An antibody Fv against a YdaS family helix-turn-helix protein

The binder covered a patch of helices and adjoining loops on a YdaS family helix-turn-helix protein from Sutterellaceae, a surface that mixed aromatic rings with polar and charged groups. All structures were computed, and every outcome was inferred from them rather than measured.

Target: MELSDYWHSLPLAEKERFAKDCGVSKGHMSNVVYGFRKASAELAIKIEKRSRGLVRREKVAPHVEW

Starting Fv: VH: QVQLQQSGAEVKKPGESLKISCKGSGYTFTDYPIGWVRQMPGKGLEWMGIIDPEESLTRYSPSFQGQVTISADKSISTAYMQWSSLKASDTAMYYCARADDDPPFPGESNLAGQFLIWGQGTMVTVSS VL: DIQMTQSPSTLSASVGDRVTITCRASQSRGKYLAWYQQKPGKAPKLLIYQATSLLSGVPSRFSGSESGTEFTLTISSLQPDDFATYYCQQRELAFRTFGQGTKLEIK

Predicted starting complex, target first:
Amino acid sequence: MELSDYWHSLPLAEKERFAKDCGVSKGHMSNVVYGFRKASAELAIKIEKRSRGLVRREKVAPHVEW
Amino acid sequence: QVQLQQSGAEVKKPGESLKISCKGSGYTFTDYPIGWVRQMPGKGLEWMGIIDPEESLTRYSPSFQGQVTISADKSISTAYMQWSSLKASDTAMYYCARADDDPPFPGESNLAGQFLIWGQGTMVTVSS
Amino acid sequence: DIQMTQSPSTLSASVGDRVTITCRASQSRGKYLAWYQQKPGKAPKLLIYQATSLLSGVPSRFSGSESGTEFTLTISSLQPDDFATYYCQQRELAFRTFGQGTKLEIK
């Protein structure tokens, strides 16, 4: 599942909670989703974990050597 | 009540610089990216670029990369587009628009970055 | 990198007609396609987002559809207020690409 699809499926309150659980602000997560920023390896791992594996770290941060 | 107010029409000569503005009101400015769209007289819409005003992060259309500078001053809720040296081909209407990332109403699909709120446009005329 | 080909460029129709405008994407991310309406001297107005979702307040005679890389905007019974120019727009990450536009004129 792509990060963009996962993120846009979340209600506003769940977006805020998901970002917080990943250790970033909602704005920072949004910038990753829209491609203003590349996700760090650490963030990609947290996204995979907090999405319960629906979003894979390799898809979030393809620039990282896994 | 959410509004984007753009600066007034400009008449310029080739080679002059210009900075036009887009002021957001009625909402938290830093929560939404601002996109810029050009429309040459009698022509279609062209996406120029977009800025995240919280961190001043930008992305440009390949056609406009290096041609304009998009910026924002979050302390006054204002986005800008700037030319260092105008050309006659820069004659156009320029719109700013807010990219929304929420459902319009509960239970509906996310707007997913579509432009719901638009400024009124700034007409820029560049002629000798 | 997505290119949009919109057709027709101009469409002449009468009040009450059913009209269809087509956009074709070079690659489809159909979930993030939108349709905008623009009247002379005015900013564009969002009608449809995510290919098929009608924005609240837009008349129900407007509808969007998707099949592969082809997207349509349909007006089931044309009204006087619908004479305008229509644009499709595809989003990929931060990037947007507009179609060339379709001018809908009174016959």

Numbering runs sequentially along each chain. Binder residues are marked heavy or light, and unmarked residues are the target's. At the start, CDR-H2 lay over N31, F36 and R37, while CDR-H3 and the light chain gathered around H8 and Y34. Each trial modified the template, the best design up to that point.

1. The light G30S substitution was predicted to be neutral for affinity. Neither glycine nor serine at this CDR-L1 position touched the target steadily, and the template was unchanged.

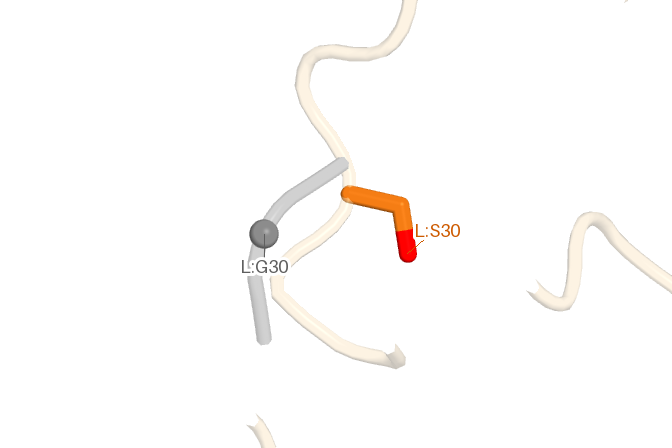
Light G30S, with the old binder overlaid on the new pose and no target residue in range; close-ups show old side chains gray, new ones orange and target residues blue. Each close-up shows one of several predicted models, with close polar atoms joined by dashes; the text goes by what most predictions agree on, which may be fewer bonds.

2. Applied to the template, light Y32W disfavored modelled binding. The CDR-L1 tyrosine had hydrogen-bonded to D5 and rested against H8. Tryptophan is larger and lacks the hydroxyl, which may explain why the variant had no reliable pose. Tyrosine stayed.

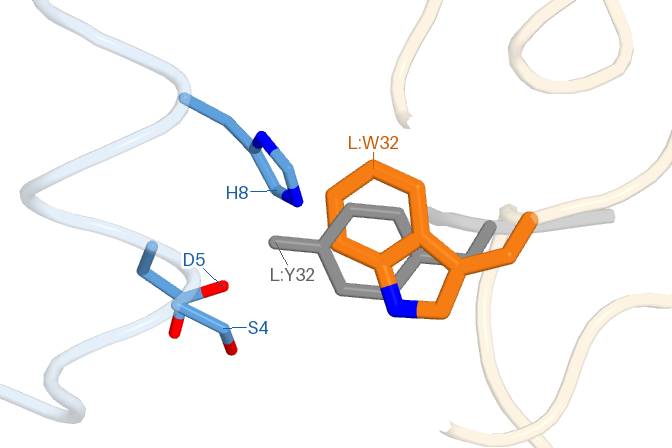
Light Y32W beside target S4, D5 and H8.

3. The heavy E54K variant's computed binding was on par with the template's. This CDR-H2 site made no lasting contact with either charge. Heavy D102 gained a salt bridge to K26 and heavy L57 lost its packing on N31, but the substitution was not kept.

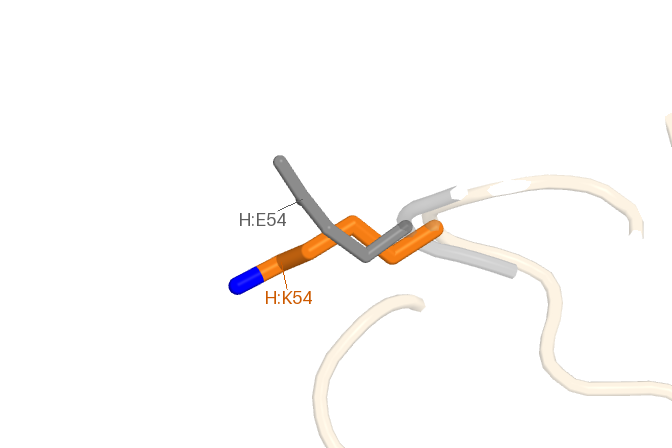
Heavy E54K, with no target residue in range.

4. Next to the template, the heavy G113I variant was predicted to bind far worse. The CDR-H3 glycine had hydrogen-bonded to Y34 through its backbone. Isoleucine left the pose uncertain, perhaps because a branched side chain crowded that close approach, and glycine remained.

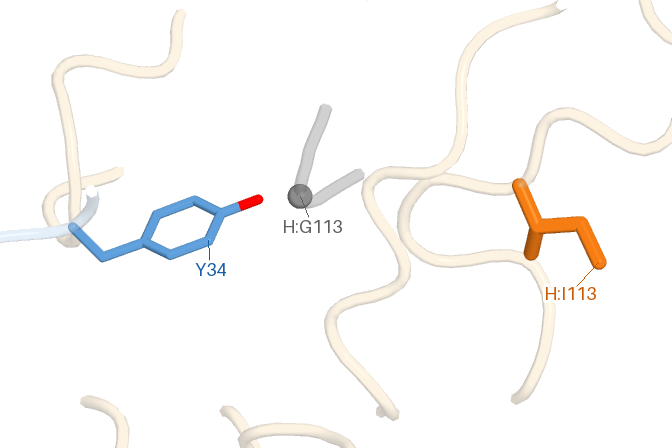
Heavy G113I overlaid on the earlier pose, beside target Y34.

5. Light E92Y improved predicted binding and entered the template. Neither residue at this CDR-L3 site engaged the target steadily, and heavy L57 lost its contact with N31, so the contacts did not explain the gain.

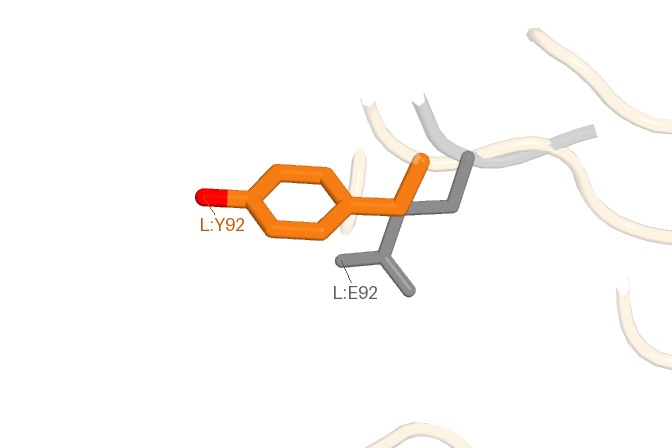
Light E92Y, with no target residue in range.

6. The heavy D102N substitution reduced predicted affinity and was set aside. Neither the acid nor the amide held a target contact from this CDR-H3 position. Heavy P33 ceased to pack on F36, although the link was unclear.

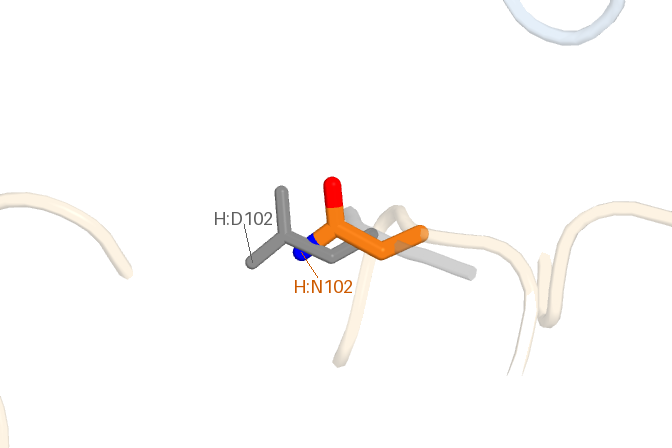
Heavy D102N, with no target residue in range.

7. Applied together, heavy L57D and light Y32R/L93W strongly disfavored modelled binding. Heavy L57 had packed against F36 and R37, light Y32 had engaged S4, D5 and H8, and light L93 had grazed V33 through G35. No dependable pose emerged, blame could not be apportioned, and all were dropped.

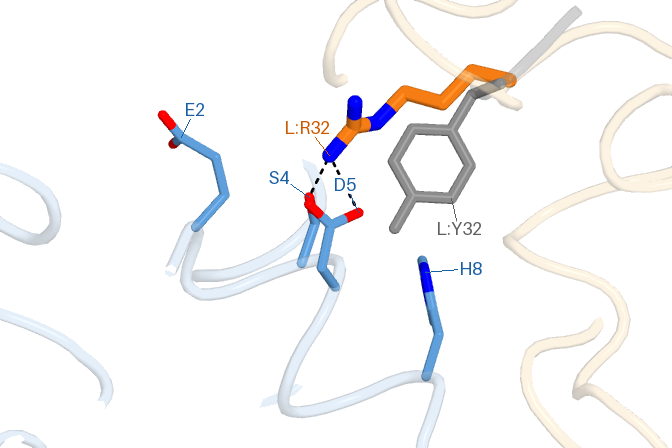
Light Y32R beside target E2, S4, D5 and H8.

8. For heavy L57P, computed binding was far weaker than the template's, and the pose was unresolved. Proline has a shorter reach than leucine and constrains the backbone, so it may have disturbed the way CDR-H2 met F36 and R37. Leucine stayed.

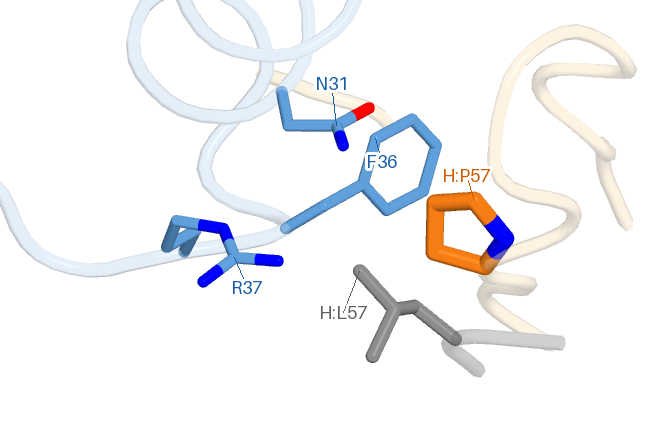
Heavy L57P beside target N31, F36 and R37.

9. Compared with the template, light S53K was expected to bind worse and was discarded. This CDR-L2 position had no stable target contact before or after, leaving the loss unexplained.

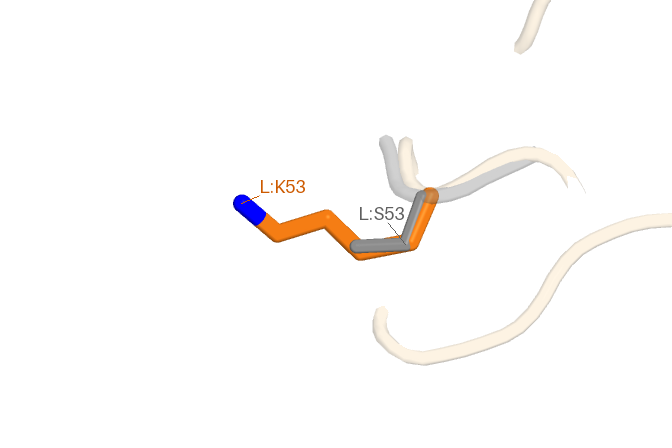
Light S53K, with no target residue in range.

10. Heavy I51L/R59A/D101L greatly impaired predicted binding. Heavy I51 had only brushed F36, but heavy R59 had packed on it and hydrogen-bonded to the G35 and F36 backbone. Heavy D101 had bonded to W7, H8 and Y34 and formed a salt bridge with K15. Removing both polar side chains plausibly explained the lack of a credible pose, though neither was tested alone here. None was kept.

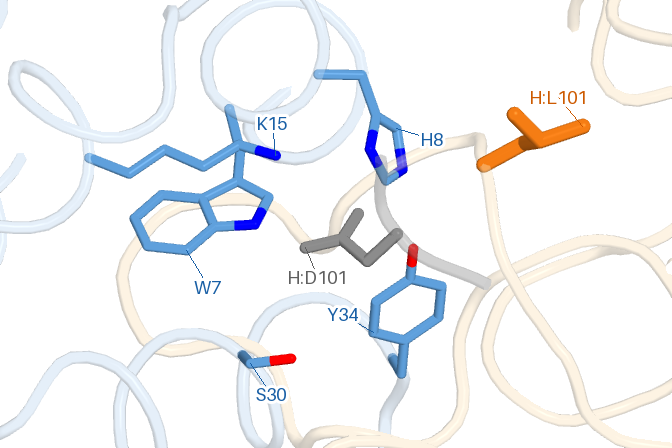
Heavy D101L overlaid on the earlier pose, beside target W7, H8, K15, S30 and Y34.

11. The heavy L57S substitution lowered predicted affinity and was rejected. Serine still met F36 but no longer packed on R37, suggesting that leucine's nonpolar reach mattered. Light A94 gained packing on F36, while heavy D101 lost its salt bridge to K15.

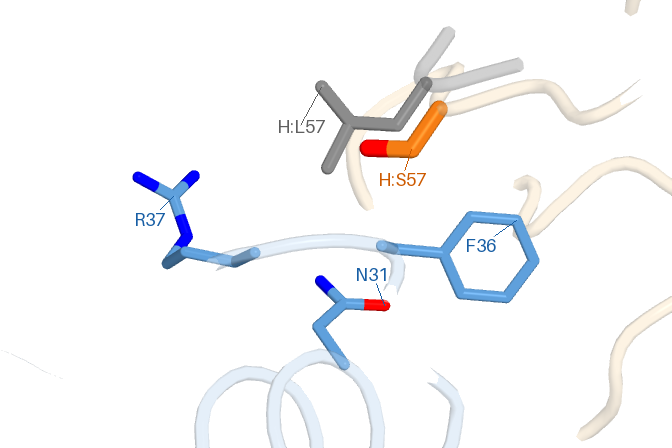
Heavy L57S beside target N31, F36 and R37.

12. On the template, heavy R59K with light Y32R/R91W disfavored modelled binding. Heavy K59 still packed on F36 but lacked arginine's bonds to the target backbone. Light R32 formed salt bridges with E2 and D5 but gave up tyrosine's packing, and light W91 lost arginine's contacts with H8 and Y34. Heavy D101 also lost its Y34 contacts and K15 salt bridge. The new charge pairs apparently could not compensate, and the template stood.

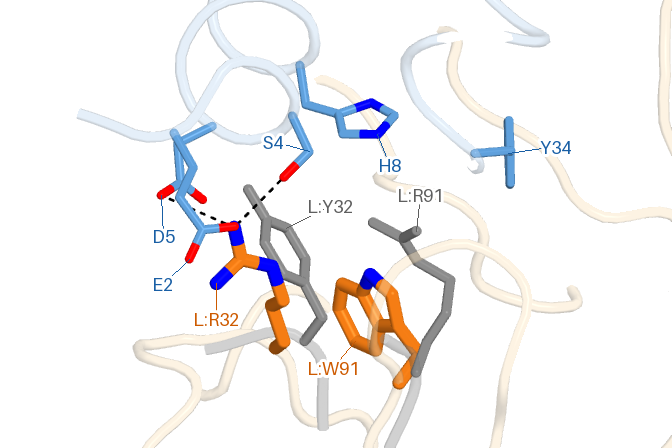
Light Y32R/R91W beside target E2, S4, D5, H8 and Y34.

13. With heavy P33Y/D102N and light R96Y, computed binding was far stronger than the template's, and all were adopted. In CDR-H1, proline had packed only on F36; tyrosine packed on both Y34 and F36 and hydrogen-bonded to S30 and N31, including their backbone. Its ring and hydroxyl suited an aromatic patch with a polar rim. Heavy N102 now skimmed L12 and K15, and light Y96 skimmed Y34, where their predecessors had no steady contact. Heavy Y33 seemed the likeliest contributor, especially since heavy D102N alone had fared worse, but it was never isolated.

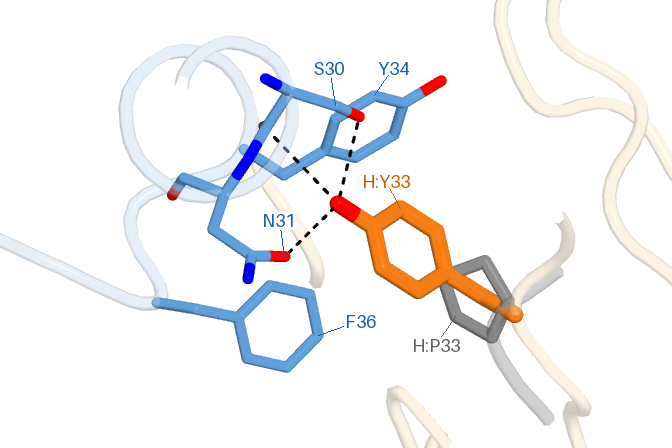
Heavy P33Y beside target S30, N31, Y34 and F36.

14. Relative to the template, heavy D101F was predicted to bind far worse. Phenylalanine packed on H8 and Y34 but lost aspartate's hydrogen bonds and its salt bridge to K15. Heavy Y33 and N110 also lost bonds to the target backbone. Nonpolar bulk seemed a poor replacement for this polar network, consistent with the leucine in trial 10. Aspartate stayed.

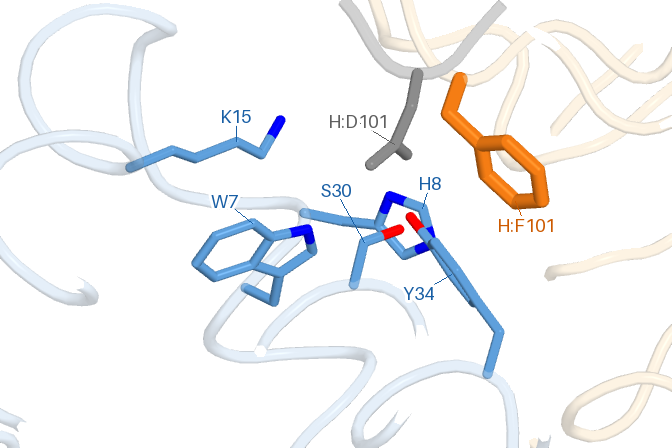
Heavy D101F beside target W7, H8, K15, S30 and Y34.

15. Heavy D52E improved predicted binding and was carried forward. Aspartate had hydrogen-bonded to N31 from CDR-H2, whereas the longer glutamate only grazed it. Elsewhere, light Y32 gained bonds to the S4 and D5 backbone and light R91 gained one to S4, so the benefit may have come from a small shift in how the Fv sat.

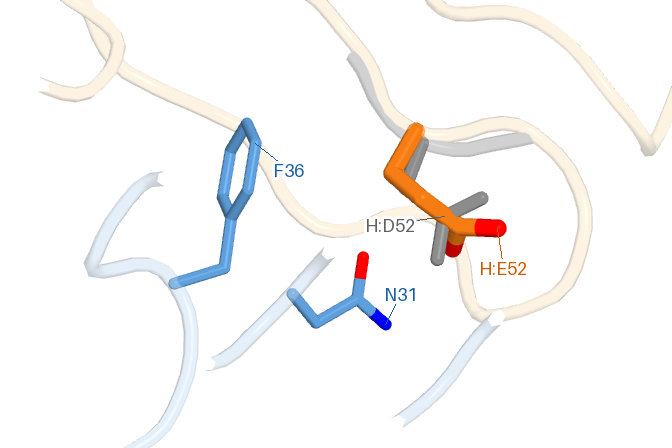
Heavy D52E beside target N31 and F36.

16. The substitutions heavy L57Y/N102D and light Y96I sharply reduced predicted affinity, leaving no trustworthy pose. They replaced the leucine against F36 and R37, an asparagine that now hydrogen-bonded to K15, and a tyrosine at the edge of Y34. Their effects could not be separated, and none was retained.

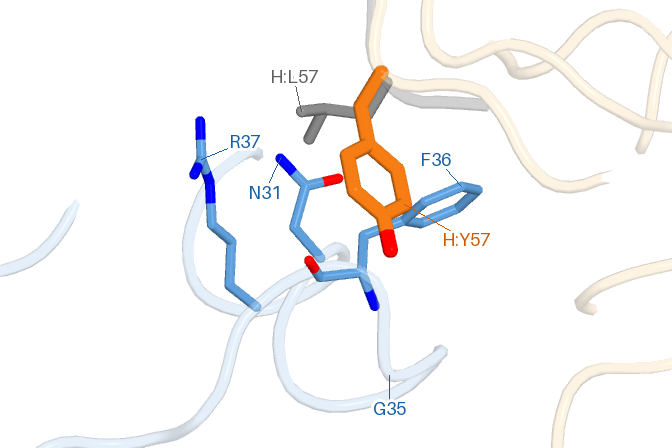
Heavy L57Y overlaid on the earlier pose, beside target N31, G35, F36 and R37.

17. Applied to the template, heavy T58R was binding-neutral in the model. Both residues made only glancing contact with F36 from CDR-H2. Heavy L57 regained packing on N31, but the template was unchanged.

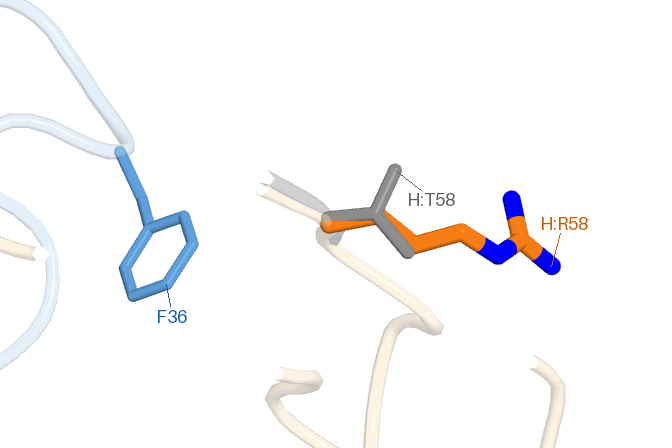
Heavy T58R beside target F36.

The best design overall came from trial 15 and carried heavy P33Y/D52E/D102N and light E92Y/R96Y. It was predicted to bind far better than the starting Fv, with a confidently modelled interface.

Final Fv: VH: QVQLQQSGAEVKKPGESLKISCKGSGYTFTDYYIGWVRQMPGKGLEWMGIIEPEESLTRYSPSFQGQVTISADKSISTAYMQWSSLKASDTAMYYCARADDNPPFPGESNLAGQFLIWGQGTMVTVSS VL: DIQMTQSPSTLSASVGDRVTITCRASQSRGKYLAWYQQKPGKAPKLLIYQATSLLSGVPSRFSGSESGTEFTLTISSLQPDDFATYYCQQRYLAFYTFGQGTKLEIK

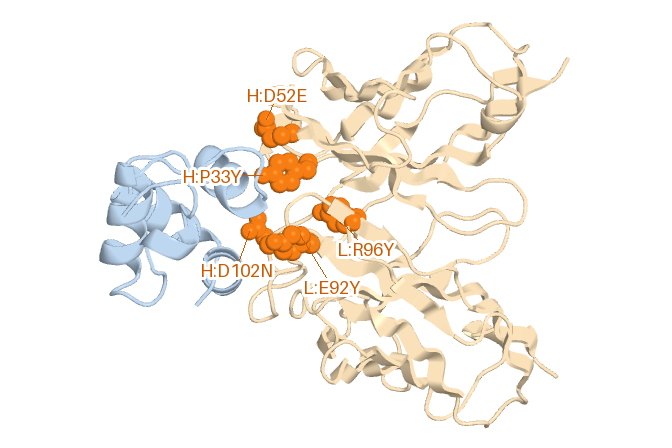
The final complex, with the target pale blue, the binder pale orange and side chains that differ from the start as orange spheres.

The predictions favored a binder that enclosed Y34 and F36 while satisfying the polar groups around them. Tyrosine at heavy 33 spanned both rings and bonded to S30 and N31. Heavy I50, L57 and R59 covered F36, with the arginine also bonding to the G35 backbone and heavy E55 pairing with R37. Y34 was held by aspartate at heavy 101, the backbones of heavy G113 and light A94, and light R91 and L93. Tyrosine at light 32 suited S4, D5 and H8. Glutamate at heavy 52 and tyrosine at light 92 were also preferred, despite little or no direct contact.

The predictions argued against nonpolar replacements for heavy D101, branched bulk at heavy G113, proline or serine at heavy L57, and tryptophan at light Y32. Positions away from the contact surface were not automatically free to vary, as light S53K showed, and heavy N102 was favorable only in combination with other substitutions.